The target is the UPF0102 protein XD89_0222 from Chloroflexota.

Target sequence: MAHGYRKTLGDWGEQAASTYLEKLGYEIIARNFHTRHGELDLIAMKDKCLCFIEVKTRSNHAYGLGEEAITAKKLQAMLASIAVYLESLGNEAPIEWQIDAVIVEGYKGDPAPMILHFENIGEDAL

Starting nanobody binder, numbered sequentially along its chain: QVQLVESGGGLVQVGGSLRLSCVVSGSVDFSLLVGWYRQAPGKRREMVADILKGGYTKYAGSVKGRFTISRDNAKKTSYLQMNNVKPEDTGVYYCRLVSDGIYWGQGTQVTVSS

Backbone model:
């Protein structure tokens, strides 16, 4: 029951993030890219830079004190998956990449969710 | 036992150039990500540049266009070429390796003087 609700809410959140990014001129390249190391939520392109975007969806604002920051272990897994993705592109891969976080706050189907976008995050965002 | 040893730090004039090196030793896979962080007095350690497996680079906005990260996988070495340095580039520069864990060097001091 809880897993089904979270996955469905997460799917809505990823779509909301995708829509937000497209309005800002991002091209959505892939969603939910799976590797043996884990899953990359969104992959988008803007200004010749590949953006690997971690999407966090929350329906409860009371516990948002912690940033939806990427933990060190999650970062390691994400980097391995990014390397797999970039190698799959071969000679057409851009040489620049970054990691973003997008926080979607609202309820499933919310027509106007709050979106926070943190660009080019590093270890200091953990 | 994994060790990261930075070198090449020192005093450099505004507008000058400096090249940092980080040599990684020990039984560790050097392939995933190696990078450079810096810390100025009273500030948090910040990312400067990362280079991922395959040569894909990531830079802090404040250094983009002035600094270049590179790696030599055969020598397990990362380089940071610092050009057109500014006073705000002053700090201790740390090498970081992400592999089967996260490893840090001891740091090398860079001081930019006017």
């Amino acid at each position: 029951m809880a897993h089904g609700y979270r996955k469905t809410l997460g799917d809505w959140g990823e779509q909301a993030a995708s829509t937000y990014l497209e309005k800002l001129g991002y091209e959505i390249i892939a969603r939910n890219f799976h590797t043996r190391h884990g899953e990359l939520d969104l992959i988008a392109m803007k200004d010749k830079c590949l953006c690997f975007i971690e999407v966090k969806t929350r329906s409860n604002h009371a516990y948002g004190l912690g940033e939806e920051a990427i933990t060190a272990k999650k970062l390691q897994a994400m980097l391995a998956s990014i390397a797999v993705y970039l190698e799959s592109l071969g000679n057409e891969a851009p040489i620049e990449w970054q990691i973003d976080a997008v926080i979607v706050e609202g309820y499933k189907g919310d027509p106007a969710p709050m979106i926070l976008h943190f660009e080019n995050i590093g270890e200091d965002a953990l | 036992q994994v060790q990261l040893v930075e070198s090449g730090g020192g005093l450099v004039q505004v507008g000058g150039s400096l090249r940092l090196s980080c040599v990684v030793s020990g039984s560790v896979d050097f392939s995933l990500l190696v990078g450079w962080y810096r810390q100025a007095p009273g500030k948090r350690r910040e990312m400067v540049a990362d280079i991922l497996k395959g040569g894909y680079t990531k830079y802090a906005g404040s250094v983009k266009g002035r600094f270049t990260i590179s790696r030599d996988n055969a020598k397990k070495t990362s380089y940071l070429q610092m050009n057109n340095v500014k006073p705000e580039d002053t700090g201790v520069y740390y090498c970081r390796l992400v592999s089967d864990g996260i490893y840090w060097g001891q740091g090398t001091q860079v001081t930019v003087s006017s």

All structures and binding outcomes here are computed, and none is measured.

Problem: The starting binder is the template. Does it attach to the target better after the CDR3 edit S99→R?

Solution: No, it is predicted to attach far less well. S99 has a backbone hydrogen bond to target Q76, whereas the arginine candidate cannot be placed reliably. The loop may lack room for a long, charged side chain.

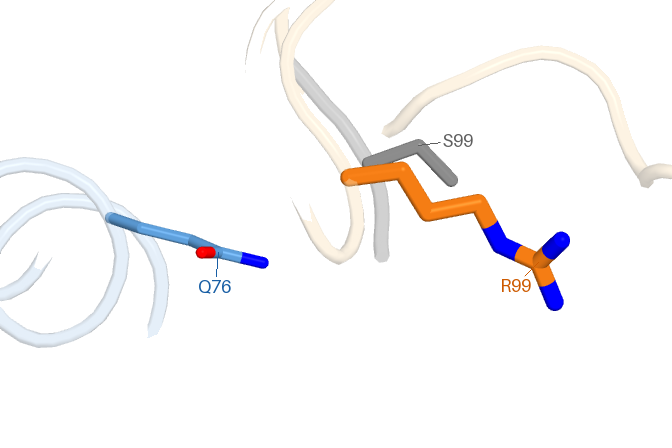
S99→R overlaid on the template pose near target Q76, with the old side chain gray, the new one orange and the target blue. In every panel, a dashed line is a polar contact in that particular model; the description keeps to bonds found in a majority of the models.

Problem: State whether K53→G in CDR2, with G101→S and I102→S in CDR3, is favourable or unfavourable for binding.

Solution: Unfavourable, as modelled. I102 rests against target A72, while K53 and G101 only graze the target. No dependable pose emerges, perhaps because the hydrophobic isoleucine is gone, though no edit is isolated.

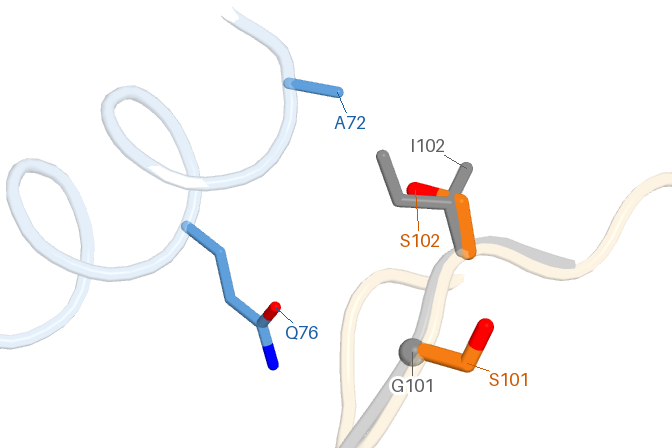
I102→S and G101→S overlaid near target A72 and Q76.

Problem: Is binding lower or higher after T57→R in CDR2?

Solution: Predicted binding is lower. The backbone of T57 hydrogen-bonds to the backbone of target I95 and W97. Arginine merely brushes this stretch, and binder L52 and K58 lose some packing. Its bulk may disturb the backbone pairing.

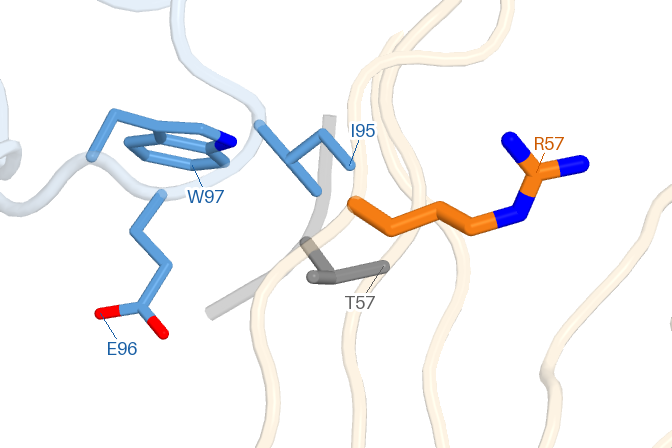
T57→R beside target I95, E96 and W97.

Problem: Does L32→R in CDR1 render the binder less effective?

Solution: Yes, it is predicted to be much less effective. L32 lies against L79 on a target helix, and with arginine no convincing complex forms. A charge probably suits this hydrophobic surface poorly.

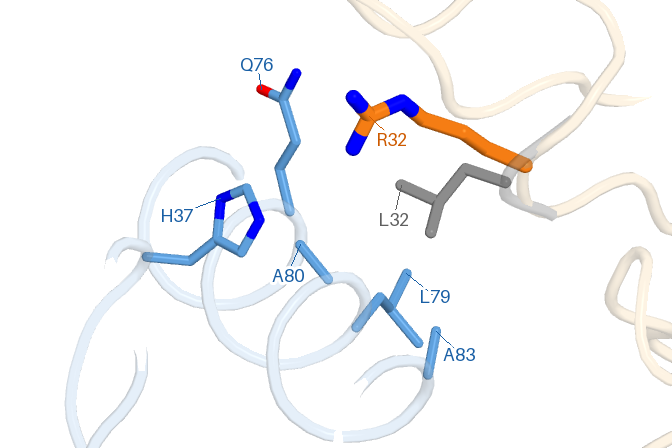
L32→R overlaid near target Q76, L79, A80 and A83.

Problem: Does the binder attach better after F30→L and S31→E in CDR1, with T57→A in CDR2?

Solution: Yes, it is predicted to attach better, and this candidate becomes the template. Positions 30 and 31 make no lasting contact before or after. A57 keeps a backbone bond to target W97, which needs no threonine side chain, but loses the one to I95. Binder L32 gains target Q76, while binder L52 loses I82 and A83. These contacts do not clearly explain the gain.

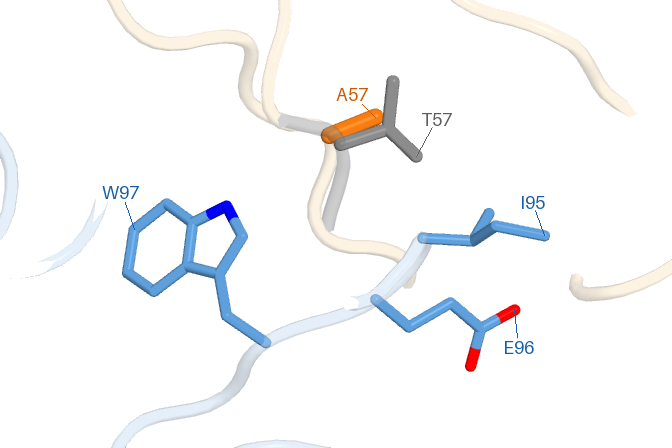
T57→A beside target I95, E96 and W97.

Problem: State whether L33→V and V34→I in CDR1, with L52→V in CDR2, are favourable or unfavourable.

Solution: Strongly unfavourable in the prediction. Both leucines press against target L79 and W97, while V34 has no stable contact. The candidate finds no reliable pose, possibly because the shorter valines cannot reach this patch.

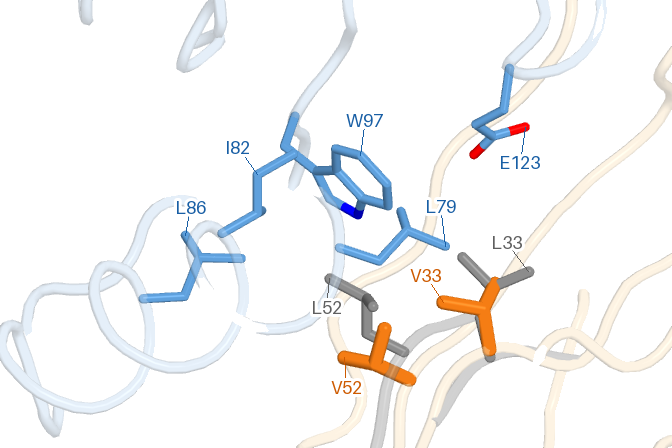
L52→V and L33→V overlaid near target L79, I82 and W97.

Problem: Is binding lower or higher after L52→V alone?

Solution: Computed binding is far lower. Valine meets target A83 and L86 instead of L79 and W97. Despite new contacts to target E87 and Q76, binder L32 loses its packing and A57 its backbone bond. Leucine's extra length seems to hold the interface in register.

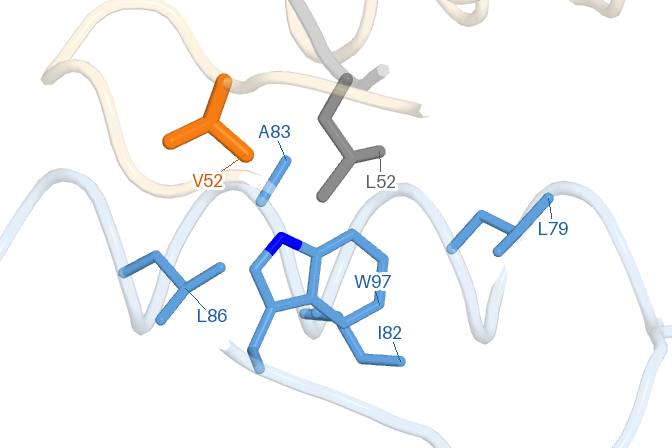
L52→V among target L79, A83, L86 and W97.

Problem: Do L52→V and A57→I in CDR2, with R96→W in CDR3, make the binder less effective?

Solution: Yes, modelled binding is far weaker. Tryptophan cannot keep the salt bridge from R96 to target E123, isoleucine adds bulk beside target W97, and the pose is uncertain. Since L52→V is damaging alone, the other edits cannot be judged.

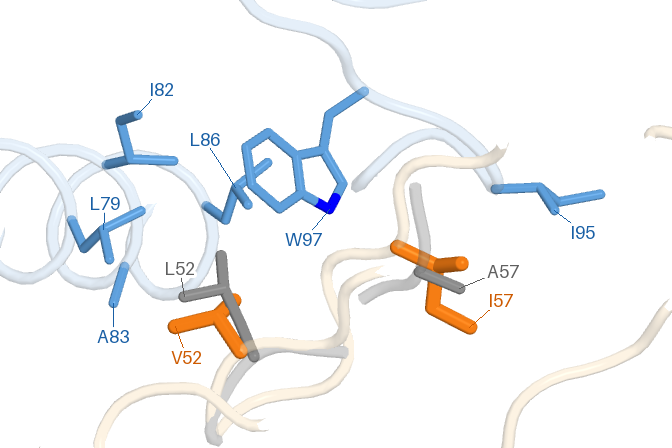
L52→V and A57→I overlaid near target L79, I95 and W97.

Problem: Does the binder attach better after R96→H in CDR3?

Solution: Yes, better attachment is predicted, and the edit joins the template. The salt bridge to target E123 gives way to a faint contact, but binder L33 now packs against E123 and framework Y37 hydrogen-bonds to its backbone. The shorter histidine may let these neighbours approach.

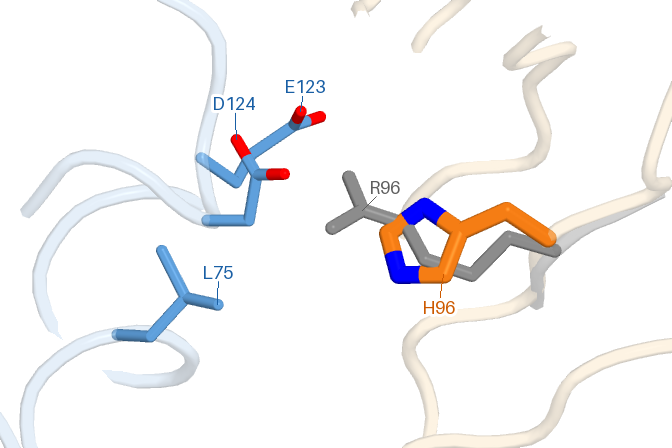
R96→H near target L75, E123 and D124.

Problem: State whether combining L33→A, D50→Y and G101→K, one in each CDR, is favourable or unfavourable.

Solution: It is predicted to be highly unfavourable. In the template, L33 covers target L79 and E123, D50 sits near the like charge of E123, and G101 skims target Q76. The candidate has no trustworthy pose, so lost packing or added bulk may outweigh any relief of repulsion.

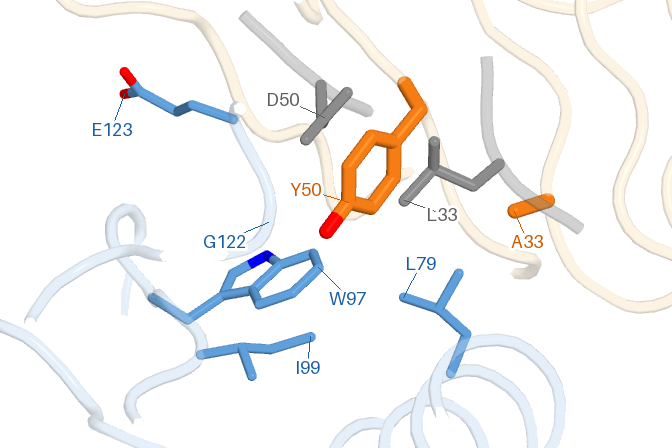
D50→Y and L33→A near target L79, W97 and E123.

Problem: Is binding lower or higher after D50→Y and K58→R in CDR2, with V98→I in CDR3?

Solution: Much lower, as computed. K58 lies along target W97 and Q98 and hydrogen-bonds to the I121 backbone, while V98 touches target L79. All three side chains grow, so crowding could explain why no clear pose appears.

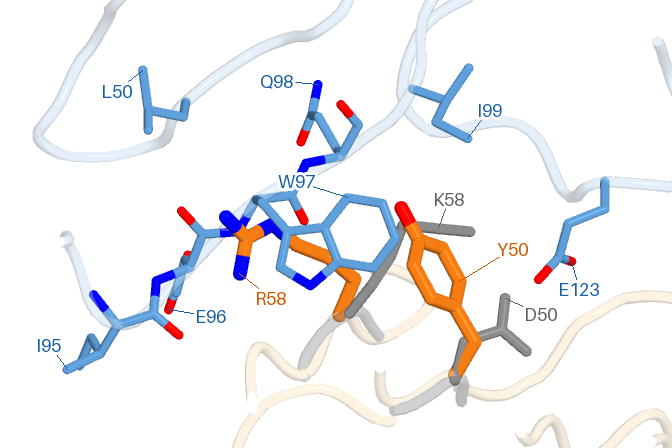
K58→R and D50→Y overlaid near target W97, Q98 and E123.

Problem: Does V98→T in CDR3 render the binder less effective?

Solution: Yes, it is expected to be less effective. Threonine has much the same shape as valine and still meets target L79. The likely cost is a polar hydroxyl against a hydrophobic side chain.

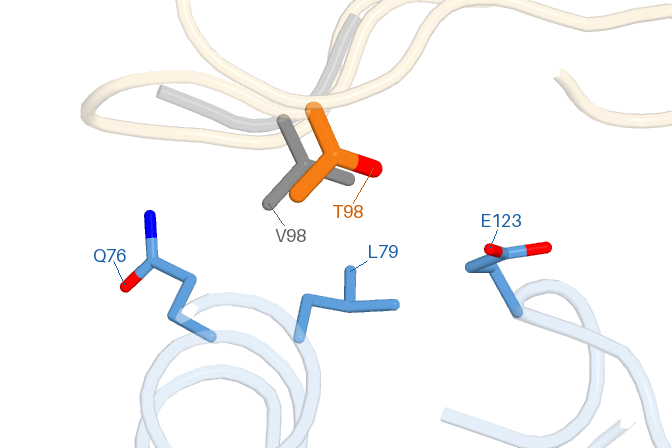
V98→T near target Q76, L79 and E123.

Problem: Does the binder attach better after L33→R in CDR1?

Solution: No, predicted attachment is far poorer. L33 contacts target L79 and E123. Arginine could in principle pair with the glutamate, yet no settled pose results, suggesting that the nonpolar fit matters more.

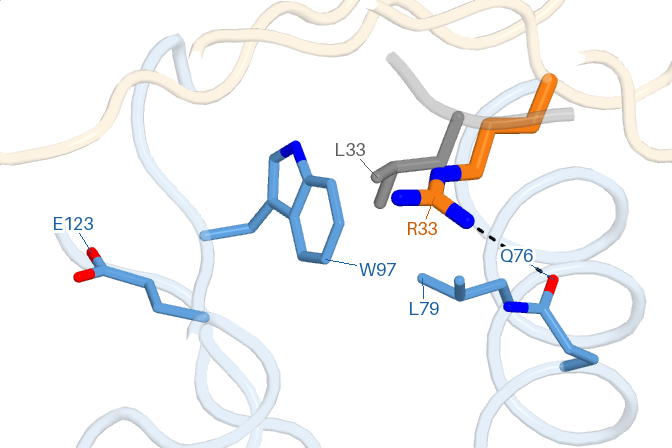
L33→R near target L79, W97 and E123.

Problem: State whether L32→V in CDR1, with Y56→G and K58→H in CDR2, is favourable or unfavourable.

Solution: Very unfavourable, as modelled. L32 contacts target Q76, L79 and A80, Y56 contacts target L86, and K58 reaches the backbone of target I121. Shortening all three probably strips away too much contact, and the candidate cannot be positioned with confidence.

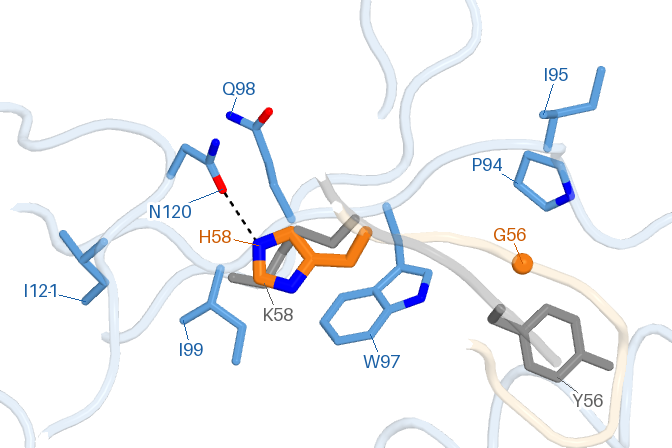
K58→H and Y56→G near target W97, Q98 and I121.

Problem: Is binding lower or higher after G55→I in CDR2?

Solution: Predicted binding is higher, making this candidate the template. Neither residue holds a steady target contact. Elsewhere, binder K53 gains target A83, framework Y37 gains target G122, and framework R45 forms a salt bridge with target D124. The effect looks indirect, perhaps through a stiffer loop.

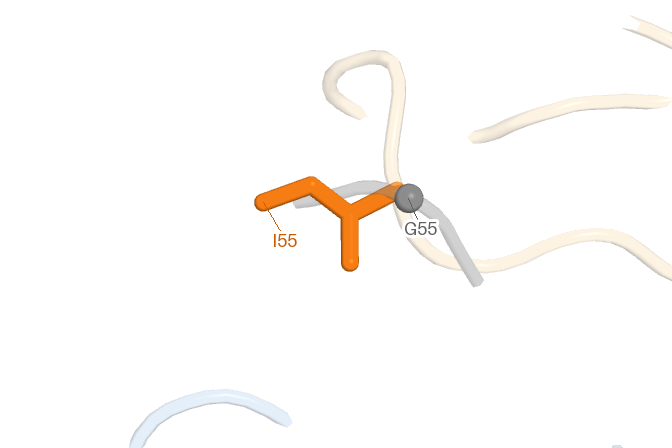
G55→I, with no target residue close enough to draw.

Problem: Does A57→Y in CDR2, with V98→F and G101→W in CDR3, make the binder less effective?

Solution: Yes, far less effective in the prediction. A57 bonds through its backbone to target W97, V98 nestles against target L75 and L79, and G101 grazes target A72 and Q76. No credible pose remains, plausibly because aromatic rings overfill at least one site.

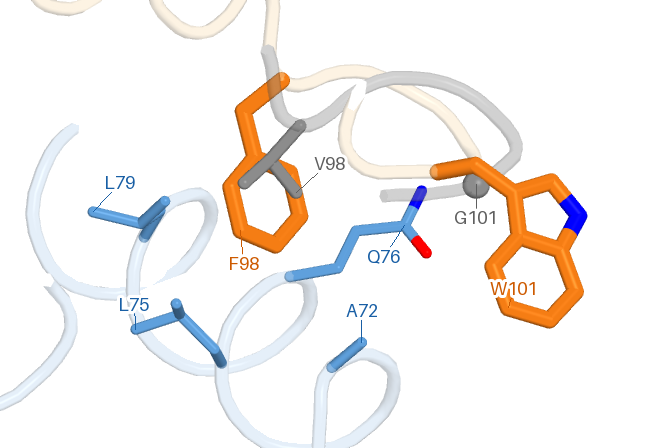
V98→F and G101→W near target A72, L75, Q76 and L79.

Problem: Does the binder attach better after Y56→V in CDR2?

Solution: No, it is expected to attach much less well. Y56 spreads across target L86, E87 and W97 and has a backbone bond to W97. Valine probably cannot cover the same surface as the ring, and its pose is unresolved.

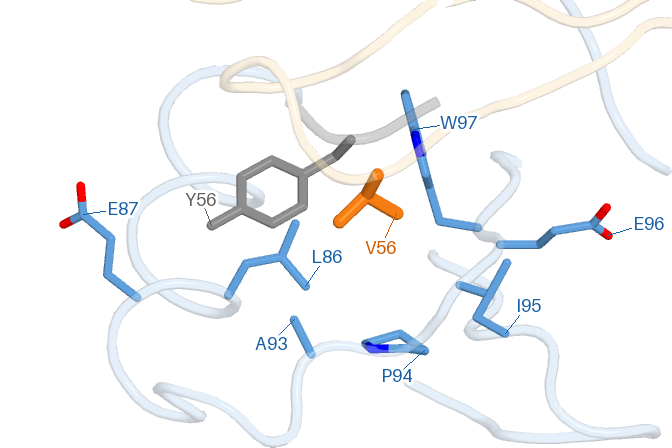
Y56→V near target L86, E87 and W97.

Problem: State whether combining L32→W, L52→V and H96→R, one in each CDR, is favourable or unfavourable.

Solution: It is computed to be strongly unfavourable. The binder shifts: W32 leaves target Q76 and L79, V52 slides toward target L86 and E87, and R96 does not recover its salt bridge. New contacts arise, but binder Y37 loses target G122, E123 and D124. The slide resembles that of L52→V alone, though the other edits may contribute.

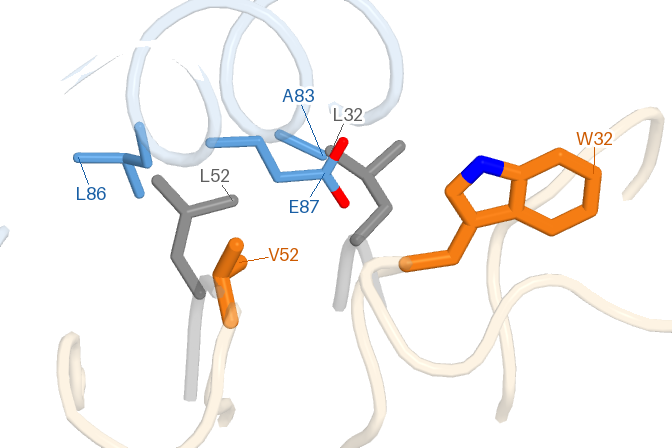
L52→V and L32→W near target A83, L86 and E87, with the template laid onto the new pose.

The best design carries F30→L, S31→E, G55→I, T57→A and R96→H, and is predicted to bind far better than the start.

Final sequence: QVQLVESGGGLVQVGGSLRLSCVVSGSVDLELLVGWYRQAPGKRREMVADILKGIYAKYAGSVKGRFTISRDNAKKTSYLQMNNVKPEDTGVYYCHLVSDGIYWGQGTQVTVSS

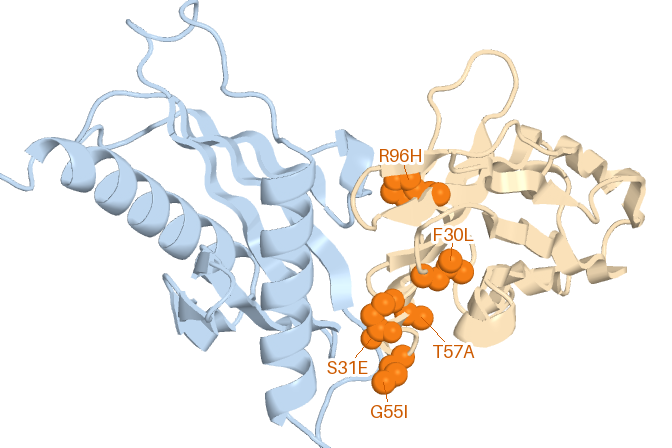
The final complex, with the target pale blue, the binder pale orange and the changed side chains as orange spheres.

The predictions favour a hydrophobic cover over target L79 and W97, built from binder leucines at 32, 33 and 52, valine at 98 and tyrosine at 56. They favour small residues at binder 57 and 99, where the backbone bonds to target W97 and Q76. Around this core, binder K58, Y37 and R45 meet target I121 to D124 through hydrogen bonds and salt bridges, while histidine at binder 96 and isoleucine at 55 appear to help indirectly. The predictions disfavour charged or polar side chains in the hydrophobic core, shorter ones at 52 and 56, and bulky ones at 57 and 99.